Shaping an antibody Fv against a DUF2250 protein

The surface this binder covers is built from helices and the loops beside them. It runs from a stretch near the target's N-terminus, along a helix that mixes charged and aromatic side chains, and across to a helical segment near the C-terminus. The target is a DUF2250 domain-containing protein from Thermodesulfobacterium, possibly just one domain of it. All the structures and effects here come from computation, and none from experiment.

Here is the target: MSKTSLPWEKLDHKDWEILKDLYKDGADCAKFIARRFGWDLKETIEKLKKLEKEKFLKRVKGRFAIIRGKLKHMNHTYYEVTREVKLYFRRSKYSFKRS

And here is the starting Fv: VH: QVQLVESGPALVKPTQTLTLTCSFSGFSLSTKSITVSWIRQPPGKALEWLALIWSNDYKSYSSSLKTRLTISKDTSKSQVVLTMTNMDPVDTATYYCARRLPARHVPTTGLGLWGRGTLVTVSS VL: QPVLTQPPSASGTPGQRVTISCSGSSSNIDDYVVSWYQQVPGTAPKLLIYGNDERPSGVPDRFSGSKSATSASLAISGLQSEDEADYYCAAAPFPPEGFVVFGGGTKLTVL

Modelled complex:
């Protein structure tokens, strides 16, 4: 039985920016993603929910989590890339370098 | 059948503005993930990327040509349009439009579907 | 953005394996995705390799690609007369790409 591939071909440019950002620097919430990119917060929330529904992202669970190197009480919904997304970037031999 | 066809003038005078149209069939820009690029090739020379547009209107341009280029789309007409100002004889080339391959298991910027190209000659 | 250097020509005889290189002579191509195109004179380019090493449907498996931090390579095994063409590498960042660059092209002659 073949594994169903994620719908990579349906991602728009903002979806890709979210995946690259979260892959590179770790989990974050809609508020900080929207602030970092200068995007509308409502649109960012809807994109993260869509990416979660389509299994590109998953929610970080627990009362506390390490978010971008800081321990945080989970007062926002934080998303991280799924294992399938991590494998996708690794399979393409994408390596992050800071500018 | 999925197809792209370039159209525009075969001859342009120096300083004029070139307008090229990429007409396509078998797919729609109503899907937000579609990307179309323009590429040119002077006779006997290498390929040169000019610009791209996403179906949700995100755009990128060649850094060396960006002040001369405008890319746009018309979803209802199934067209992508490139405008290039201040044409010069060195801009004589075959101009192609191409669509990104929809990759399912790796990211791609690969151009999987090309038009046949249209030769634009810039001459006084 | 990278500058991609290809040898201007390459040659081989039928049945041989030929390799065409694509180097980032002024920068790393580590963060870029490489594709390869075949162009028979008088025709539009055709995608041979995307995602550094993947073949689109309909491309024979005798075409293969690889990438390192500073260079990429196209290999053609079992060389055939119809492989005589121009070959271009291209590099771009992951989508949404702000640029695409092509190499200067390699003319492959089949002897």
């Amino acid at each position: 039985m073949s594994k169903t591939s994620l719908p990579w071909e349906k991602l728009d440019h903002k979806d890709w920016e979210i995946l690259k950002d979260l892959y590179k620097d770790g989990a974050d919430c809609a508020k900080f993603i929207a602030r970092r990119f200068g995007w509308d917060l409502k649109e960012t929330i809807e994109k993260l929910k869509k990416l979660e529904k389509e299994k590109f992202l998953k929610r970080v669970k627990g009362r506390f989590a390490i978010i971008r190197g800081k321990l945080k009480h989970m007062n926002h919904t934080y998303y991280e890339v799924t294992r399938e997304v991590k494998l996708y970037f690794r399979r393409s031999k994408y390596s992050f370098k800071r500018s | 059948q999925v197809q792209l066809v370039e159209s525009g003038p075969a001859l342009v005078k120096p300083t004029q503005t070139l307008t090229l149209t990429c007409s396509f069939s078998g797919f729609s820009l109503s899907t937000k993930s579609i990307t179309v690029s323009w590429i040119r090739q002077p006779p006997g020379k290498a390929l040169e990327w000019l610009a791209l547009i996403w179906s949700n209107d995100y755009k990128s341009y060649s850094s060396s040509l960006k002040t001369r280029l405008t890319i746009s789309k018309d979803t209802s007409k199934s067209q992508v349009v490139l405008t290039m100002t201040n044409m010069d004889p060195v801009d004589t080339a075959t101009y192609y439009c191409a669509r990104r391959l929809p990759a399912r298991h790796v990211p791609t910027t690969g151009l999987g579907l090309w038009g046949r190209g249209t030769l634009v000659t810039v001459s006084s | 953005q990278p500058v991609l250097t290809q040898p201007p020509s390459a040659s081989g005889t039928p049945g041989q394996r030929v390799t065409i290189s694509c180097s980032g002579s002024s920068s790393n191509i580590d963060d870029y995705v490489v594709s390869w195109y075949q162009q028979v004179p008088g025709t539009a380019p055709k995608l041979l390799i995307y995602g550094n090493d993947e073949r689109p449907s309909g491309v024979p498996d005798r075409f293969s690609g690889s990438k390192s931090a500073t260079s990429a390579s196209l290999a053609i095994s079992g060389l055939q007369s119809e492989d005589e063409a121009d070959y271009y590498c291209a590099a771009a960042p992951f989508p949404p790409e702000g640029f695409v660059v092509f190499g200067g092209g390699t003319k492959l002659t089949v002897l």

Numbering is sequential along each chain, not by an antibody scheme. Binder residues carry VH or VL, and the rest are the target's. Each trial is made on the best design so far, the working design.

We begin with VH W54T/R104Y. Here's what it does to this binder: it sharply lowers predicted affinity. In the starting design, VH Trp54 in CDR-H2 lies against Asp12, His13 and Trp16. VH Arg104 in CDR-H3 forms a salt bridge with Glu9, and its backbone hydrogen-bonds to Ser5 and Trp8. The mutant cannot be placed with confidence, but giving up a broad ring and a charge pair together is plausibly costly.

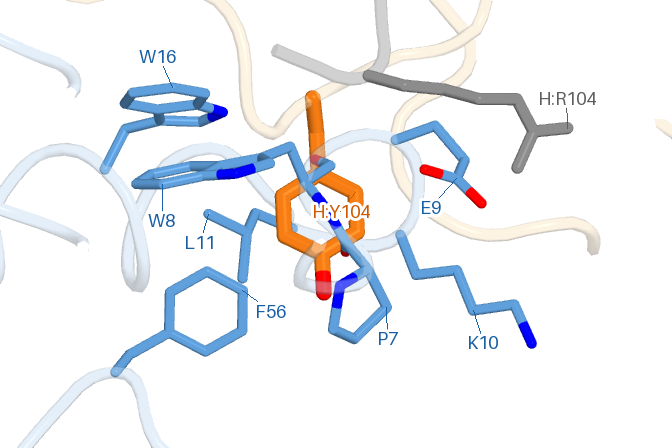
VH R104Y is laid onto the earlier pose near Trp8, Glu9 and Trp16, with the old side chain gray, the new one orange and target residues blue. Only one of the repeated predictions is pictured each time, with dashes for its possible hydrogen bonds; a bond that most other predictions lack is treated as absent in the text.

Next is mutant VH W54N/P107A, and predicted binding is greatly diminished. The ring of VH Trp54 goes again, along with VH Pro107, which sits in CDR-H3 against Trp16, Tyr88 and Ser92. No reliable pose emerges. Both replacements are smaller, and alanine also frees the backbone, so the fit against these aromatics probably suffers.

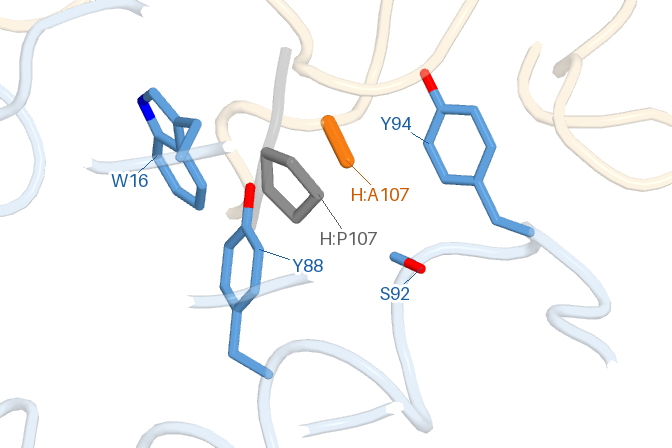
VH P107A is shown with Trp16, Tyr88 and Ser92.

The binder bearing VL D31T/F94Y is predicted to underperform the working design. VL Asp31 in CDR-L1 hydrogen-bonds to Ser95 and touches Lys97, while VL Phe94 in CDR-L3 nestles among Lys20, Phe89, Ser92 and the target's Tyr94. The new pose is uncertain. Losing an acid beside a lysine could hurt, as could adding a hydroxyl in close quarters.

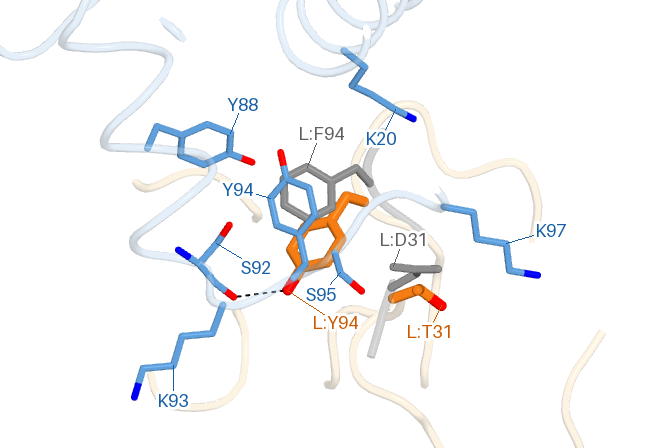
VL D31T/F94Y is shown with Lys20, Ser92, Tyr94, Ser95 and Lys97.

VH P107D with VL P95I renders the modelled binder far less sticky. Both prolines rest on Trp16, and the backbone of VL Pro95, in CDR-L3, also bonds to Lys20. With no dependable pose we can only infer, but two loops lose their stiffening residues and a charge arrives on an aromatic patch.

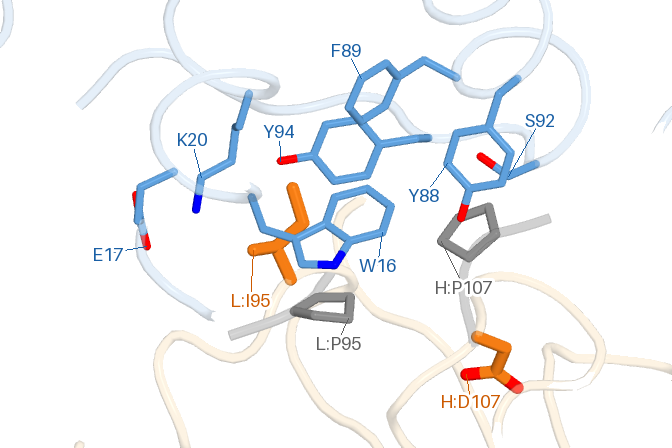
VH P107D and VL P95I are shown with Trp16, Lys20 and Tyr88.

With VH A103N/V106K, the prediction is that the binder may well bind more avidly. VH Ala103 in CDR-H3 only grazes Trp8 and Glu9, whereas the asparagine packs against Trp8 and Trp16 and makes a backbone-to-backbone hydrogen bond with Glu9. VH Lys106 keeps the valine's backbone bond to Tyr88 but drops its contact with Arg91. Elsewhere, VL Pro96 reaches Trp16, and VL loses bonds to Ser92 and Lys20. A better-seated CDR-H3 may explain the gain, though neither mutation can claim it alone. This becomes the working design, and as we go, the contacts of even unchanged residues will move with it.

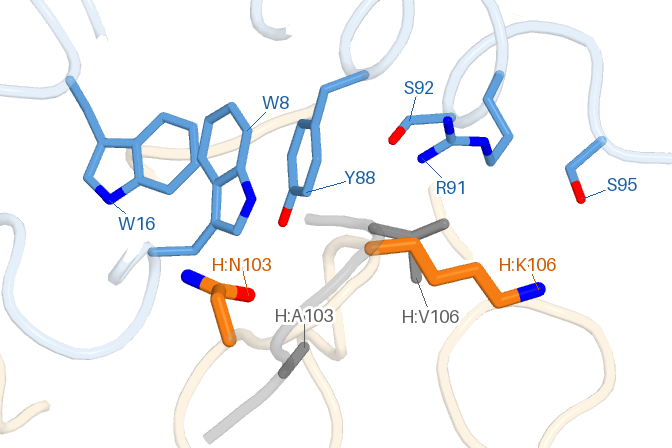
VH A103N/V106K is shown with Trp8, Trp16, Tyr88 and Arg91.

Now, when it comes to VH K106I with VL D31W, predicted binding gets much worse. VL Asp31 has no stable contact by now, and VH Lys106 bonds to Tyr88 through its backbone, which isoleucine could also do. The mutant's pose is unresolved, and the old contacts don't explain the drop.

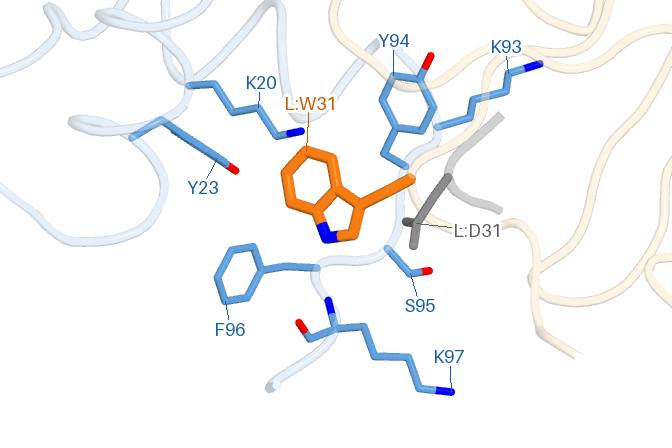
VL D31W is shown with Tyr94, Ser95, Phe96 and Lys97.

Here's what VH R104G/K106A does: it cuts predicted affinity steeply. Both original residues hold Tyr88 through backbone hydrogen bonds, and the mutant finds no convincing pose. Stripping two long, positive side chains and introducing a flexible glycine may unsettle the loop that presents that backbone.

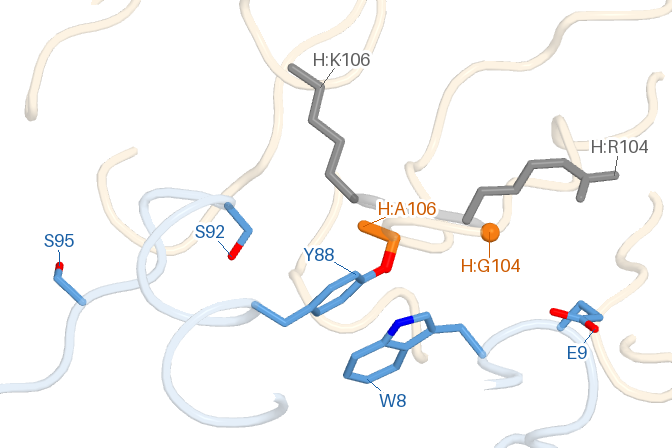
VH R104G/K106A is shown with Trp8, Glu9 and Tyr88.

In mutant VL D53E/F94W, computed binding is diminished. VL position 53, in CDR-L2, makes no lasting contact as either acid. VL Phe94 touches Trp16, Tyr88, Phe89 and Ser92, but tryptophan retains only Trp16, and VL Pro96 loses that residue. The larger ring seems to fit less well.

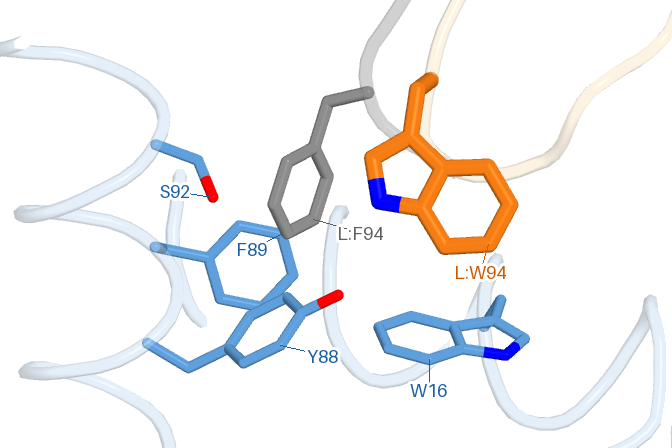
VL F94W is shown with Trp16, Tyr88, Phe89 and Ser92.

The binder bearing VH N56D/R104K outperforms the working design in the prediction. In CDR-H2, VH Asn56 merely touches Asp12. The aspartate also packs against His13 and hydrogen-bonds to the backbone of His13 and Lys14. A helix begins there, and its exposed amides suit a carboxylate, which may outweigh the like charge of Asp12. VH Lys104 stays positive, but gives up the arginine's backbone bond to Tyr88 and only brushes Trp8. VH Asn103 loses its bond to Glu9, and VL Pro95 takes over Phe89 from VL Phe94. We carry both mutations forward.

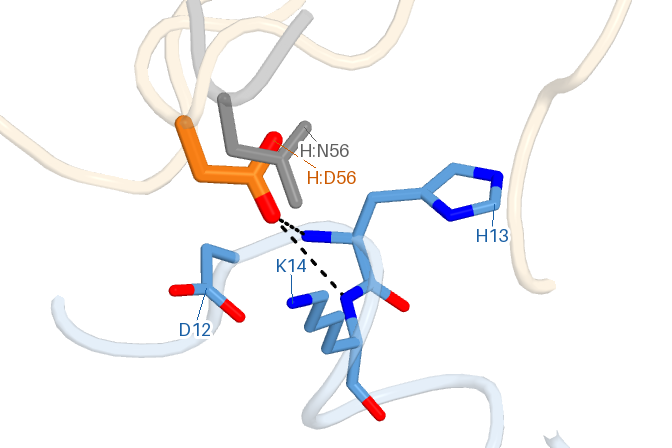
VH N56D is shown with Asp12, His13 and Lys14.

VL V33W/F94L makes the binder less sticky in the model. Both original residues touch the target's Tyr94. The new tryptophan in CDR-L1 hydrogen-bonds to Tyr88 and packs against it, Arg91 and Ser92, while the leucine meets Phe89 and Ser92. But the pose shifts, and despite further new contacts, VH Asp56 loses its bond to Lys14. Local gains may be coming at the expense of the overall fit.

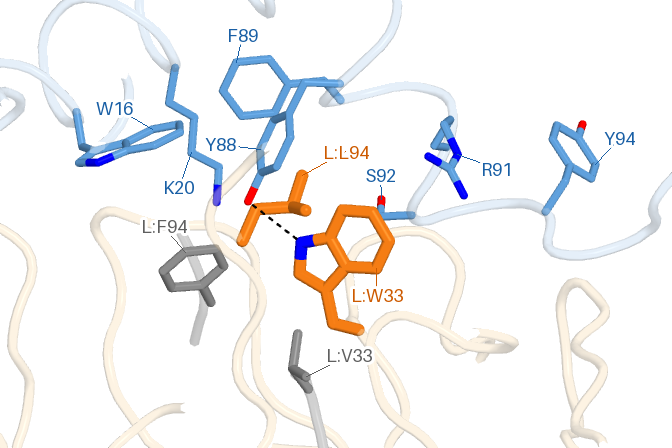
VL V33W/F94L is shown with Tyr88, Phe89, Arg91 and Ser92.

With VH S30T/N103V, the binder is expected to bind more avidly. VH position 30, in CDR-H1, makes no consistent contact before or after, and VH Val103 trades the asparagine's packing on Trp8 for a glancing touch of Glu9. The gains lie elsewhere: VH Lys32 forms a salt bridge with Asp15, VH Ser33 meets Leu11, and VH His105 meets Ser5. Meanwhile VH Trp54 lets go of Trp16, and VL Pro96 of Glu17. The effect looks indirect, perhaps through loop shape. This is our new working design.

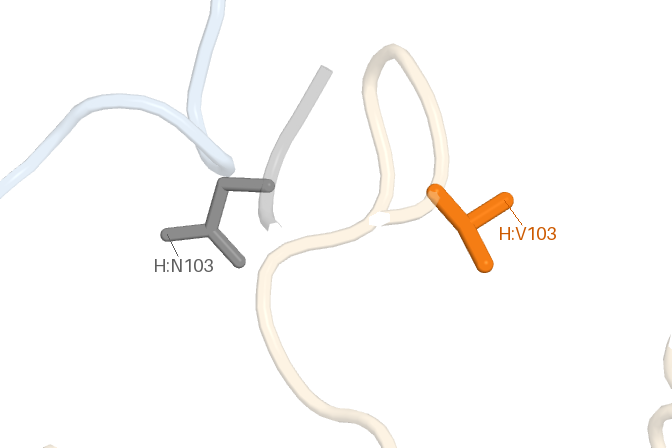
VH N103V is shown with the old binder laid onto the new pose, and no target residue is near enough to draw.

Now, when it comes to VH H105Y/G110A, predicted binding gets far worse. VH His105 in CDR-H3 packs against Ser5 and hydrogen-bonds to its backbone, while its own backbone bonds to Glu9. Tyrosine keeps only the packing, probably because it cannot put a polar atom in the same place. VH Ser33 also slips from Lys10 and Leu11. VH position 110 stays clear of the target, though replacing a glycine could strain the loop.

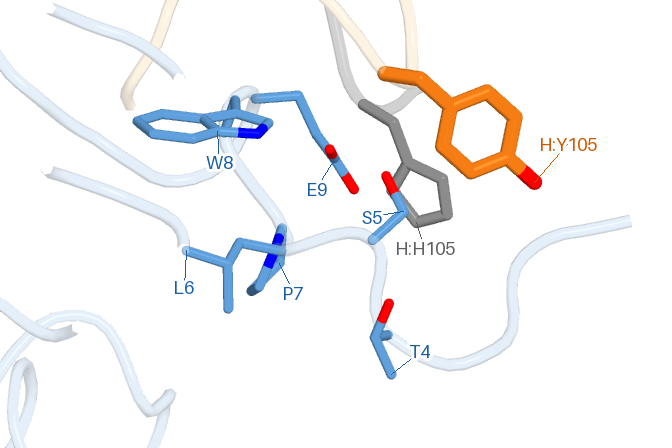
VH H105Y is shown with Ser5, Trp8 and Glu9.

Here's what VH H105V with VL V33I does: it lowers computed affinity. The valine barely reaches Ser5 and Trp8, and both of the histidine's hydrogen bonds vanish. VL Ile33 leaves Phe96 and only skims Ser92. The salt bridge to Asp15 goes, and VH Ser33 slips as before, which suggests that the histidine helps position CDR-H1 too.

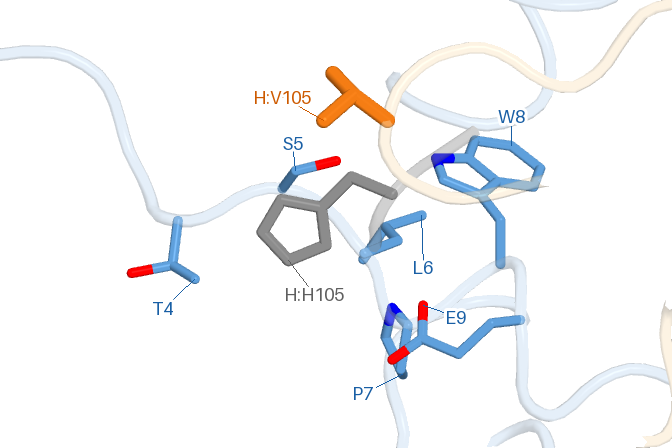
VH H105V is shown with Ser5, Trp8 and Glu9.

For mutant VH D56S/R100N, predicted binding is severely diminished. The serine touches only Asp12, without the aspartate's bonds to His13 and Lys14. VH position 100, at the base of CDR-H3, loses a faint contact with Glu9, and VH Lys32 parts from Asp15. This fits the idea of a carboxylate at the helix start, although both mutations may contribute.

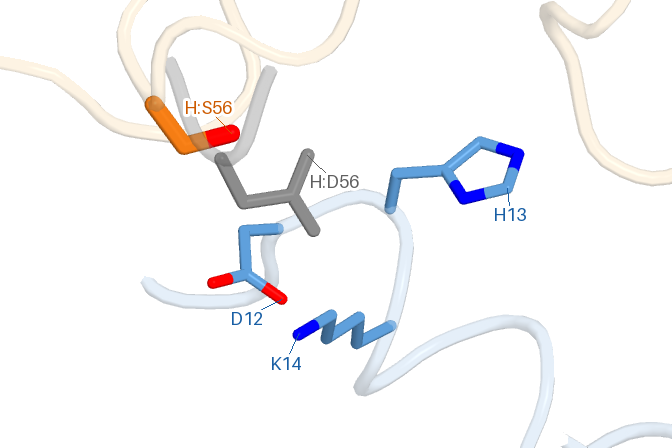
VH D56S is shown with Asp12, His13 and Lys14.

The binder bearing VL F94Y/P95E falls behind the working design in the model. VL Phe94 now packs against Tyr88, Ser92 and Phe96, and tyrosine keeps only the Ser92 packing while adding a backbone bond to Tyr88. The glutamate gains a salt bridge with Lys20 but abandons the proline's contact with Trp16, and VL Pro96 loses His13 and Lys20. An exposed charge pair apparently doesn't repay the lost packing.

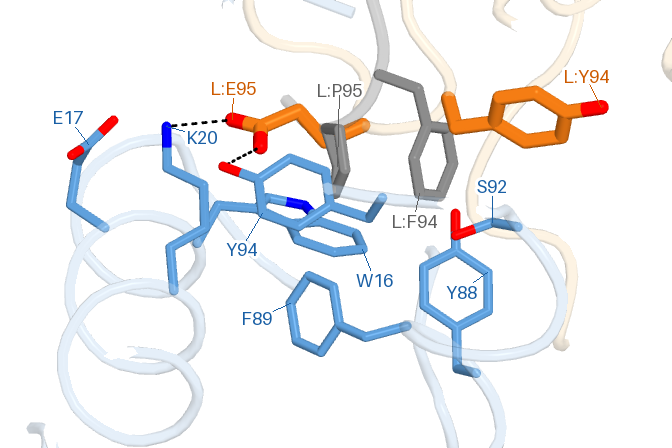
VL F94Y/P95E is shown with Trp16, Lys20, Tyr88 and Ser92.

VH V103R/P107F leaves the binder less sticky, by prediction. The arginine, like the valine, hardly touches Glu9 and forms no salt bridge. VH Pro107 fits among Trp8, Trp16 and Tyr88, whereas phenylalanine reaches only Trp16. Proline's compact shape seems to count for more than hydrophobic bulk.

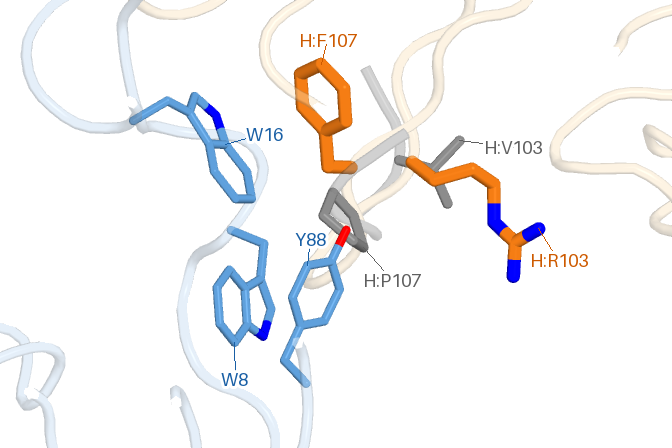
VH V103R/P107F is shown with Trp8, Trp16 and Tyr88.

With VH R100K/K106F, the model suggests far less avid binding. The original residues make only slight contacts, both with Glu9 and VH Lys106 also with Trp8. The new lysine makes none that last, and the phenylalanine just brushes Tyr88. Yet VH His105 loses its packing on Ser5 and its bond to Glu9, so these positions may matter by supporting the loop.

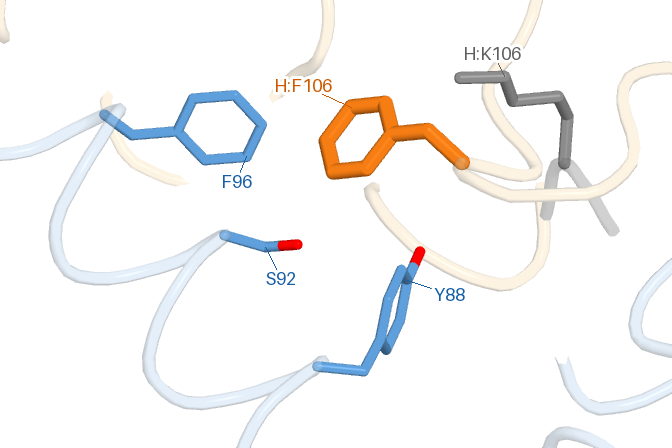
VH K106F is shown with Tyr88, Ser92 and Phe96.

Now, when it comes to VH S33R/K106Y, computed binding gets much worse. VH Ser33 in CDR-H1 hydrogen-bonds to the backbone of Glu9 and fits against Lys10 and Leu11. Arginine touches Glu9 and Leu11 but loses that bond, perhaps for lack of room. VH Tyr106 settles against Tyr88, but the pose moves, VH His105 loses the same contacts again, and the Asp15 salt bridge breaks.

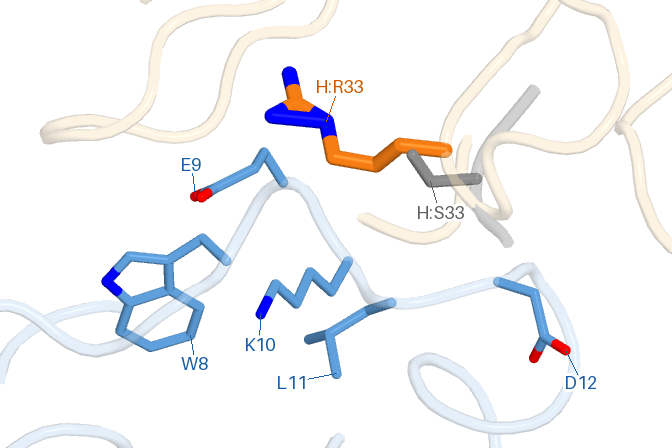
VH S33R is shown with Glu9, Lys10 and Leu11.

The best design overall therefore carries VH S30T/N56D/A103V/R104K/V106K, with VL unchanged. Its predicted binding is far better than that of the start, and its modelled interface is moderately confident.

Here is its sequence: VH: QVQLVESGPALVKPTQTLTLTCSFSGFSLTTKSITVSWIRQPPGKALEWLALIWSDDYKSYSSSLKTRLTISKDTSKSQVVLTMTNMDPVDTATYYCARRLPVKHKPTTGLGLWGRGTLVTVSS VL: QPVLTQPPSASGTPGQRVTISCSGSSSNIDDYVVSWYQQVPGTAPKLLIYGNDERPSGVPDRFSGSKSATSASLAISGLQSEDEADYYCAAAPFPPEGFVVFGGGTKLTVL

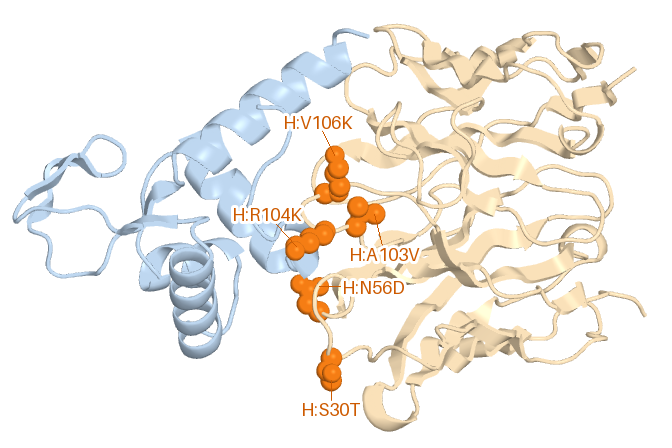
The final complex has the target in pale blue, the binder in pale orange and the side chains that differ from the start as orange spheres.

So what does this target want? Along its N-terminal stretch and first helix, the predictions favor polar groups that meet the backbone: VH His105 at Ser5, a small VH Ser33 at Glu9, and VH Asp56 at His13 and Lys14. Beside them, VH Lys32 pairs with Asp15 and the ring of VH Trp54 covers Asp12 and His13. On the aromatic surface of Trp8, Trp16, Tyr88 and Phe96, they favor compact, nonpolar shapes: prolines at VH 107, VL 95 and VL 96, valine at VL 33 and phenylalanine at VL 94. They also favor keeping positive side chains at VH 104 and 106, despite little direct contact.

The changes to avoid, in these models, are replacing the prolines on Trp16, putting acids on that aromatic surface, and adding bulk at VH 33 or 106 or at VL 33 or 94. Because every trial pairs two mutations, each single-position preference remains an inference.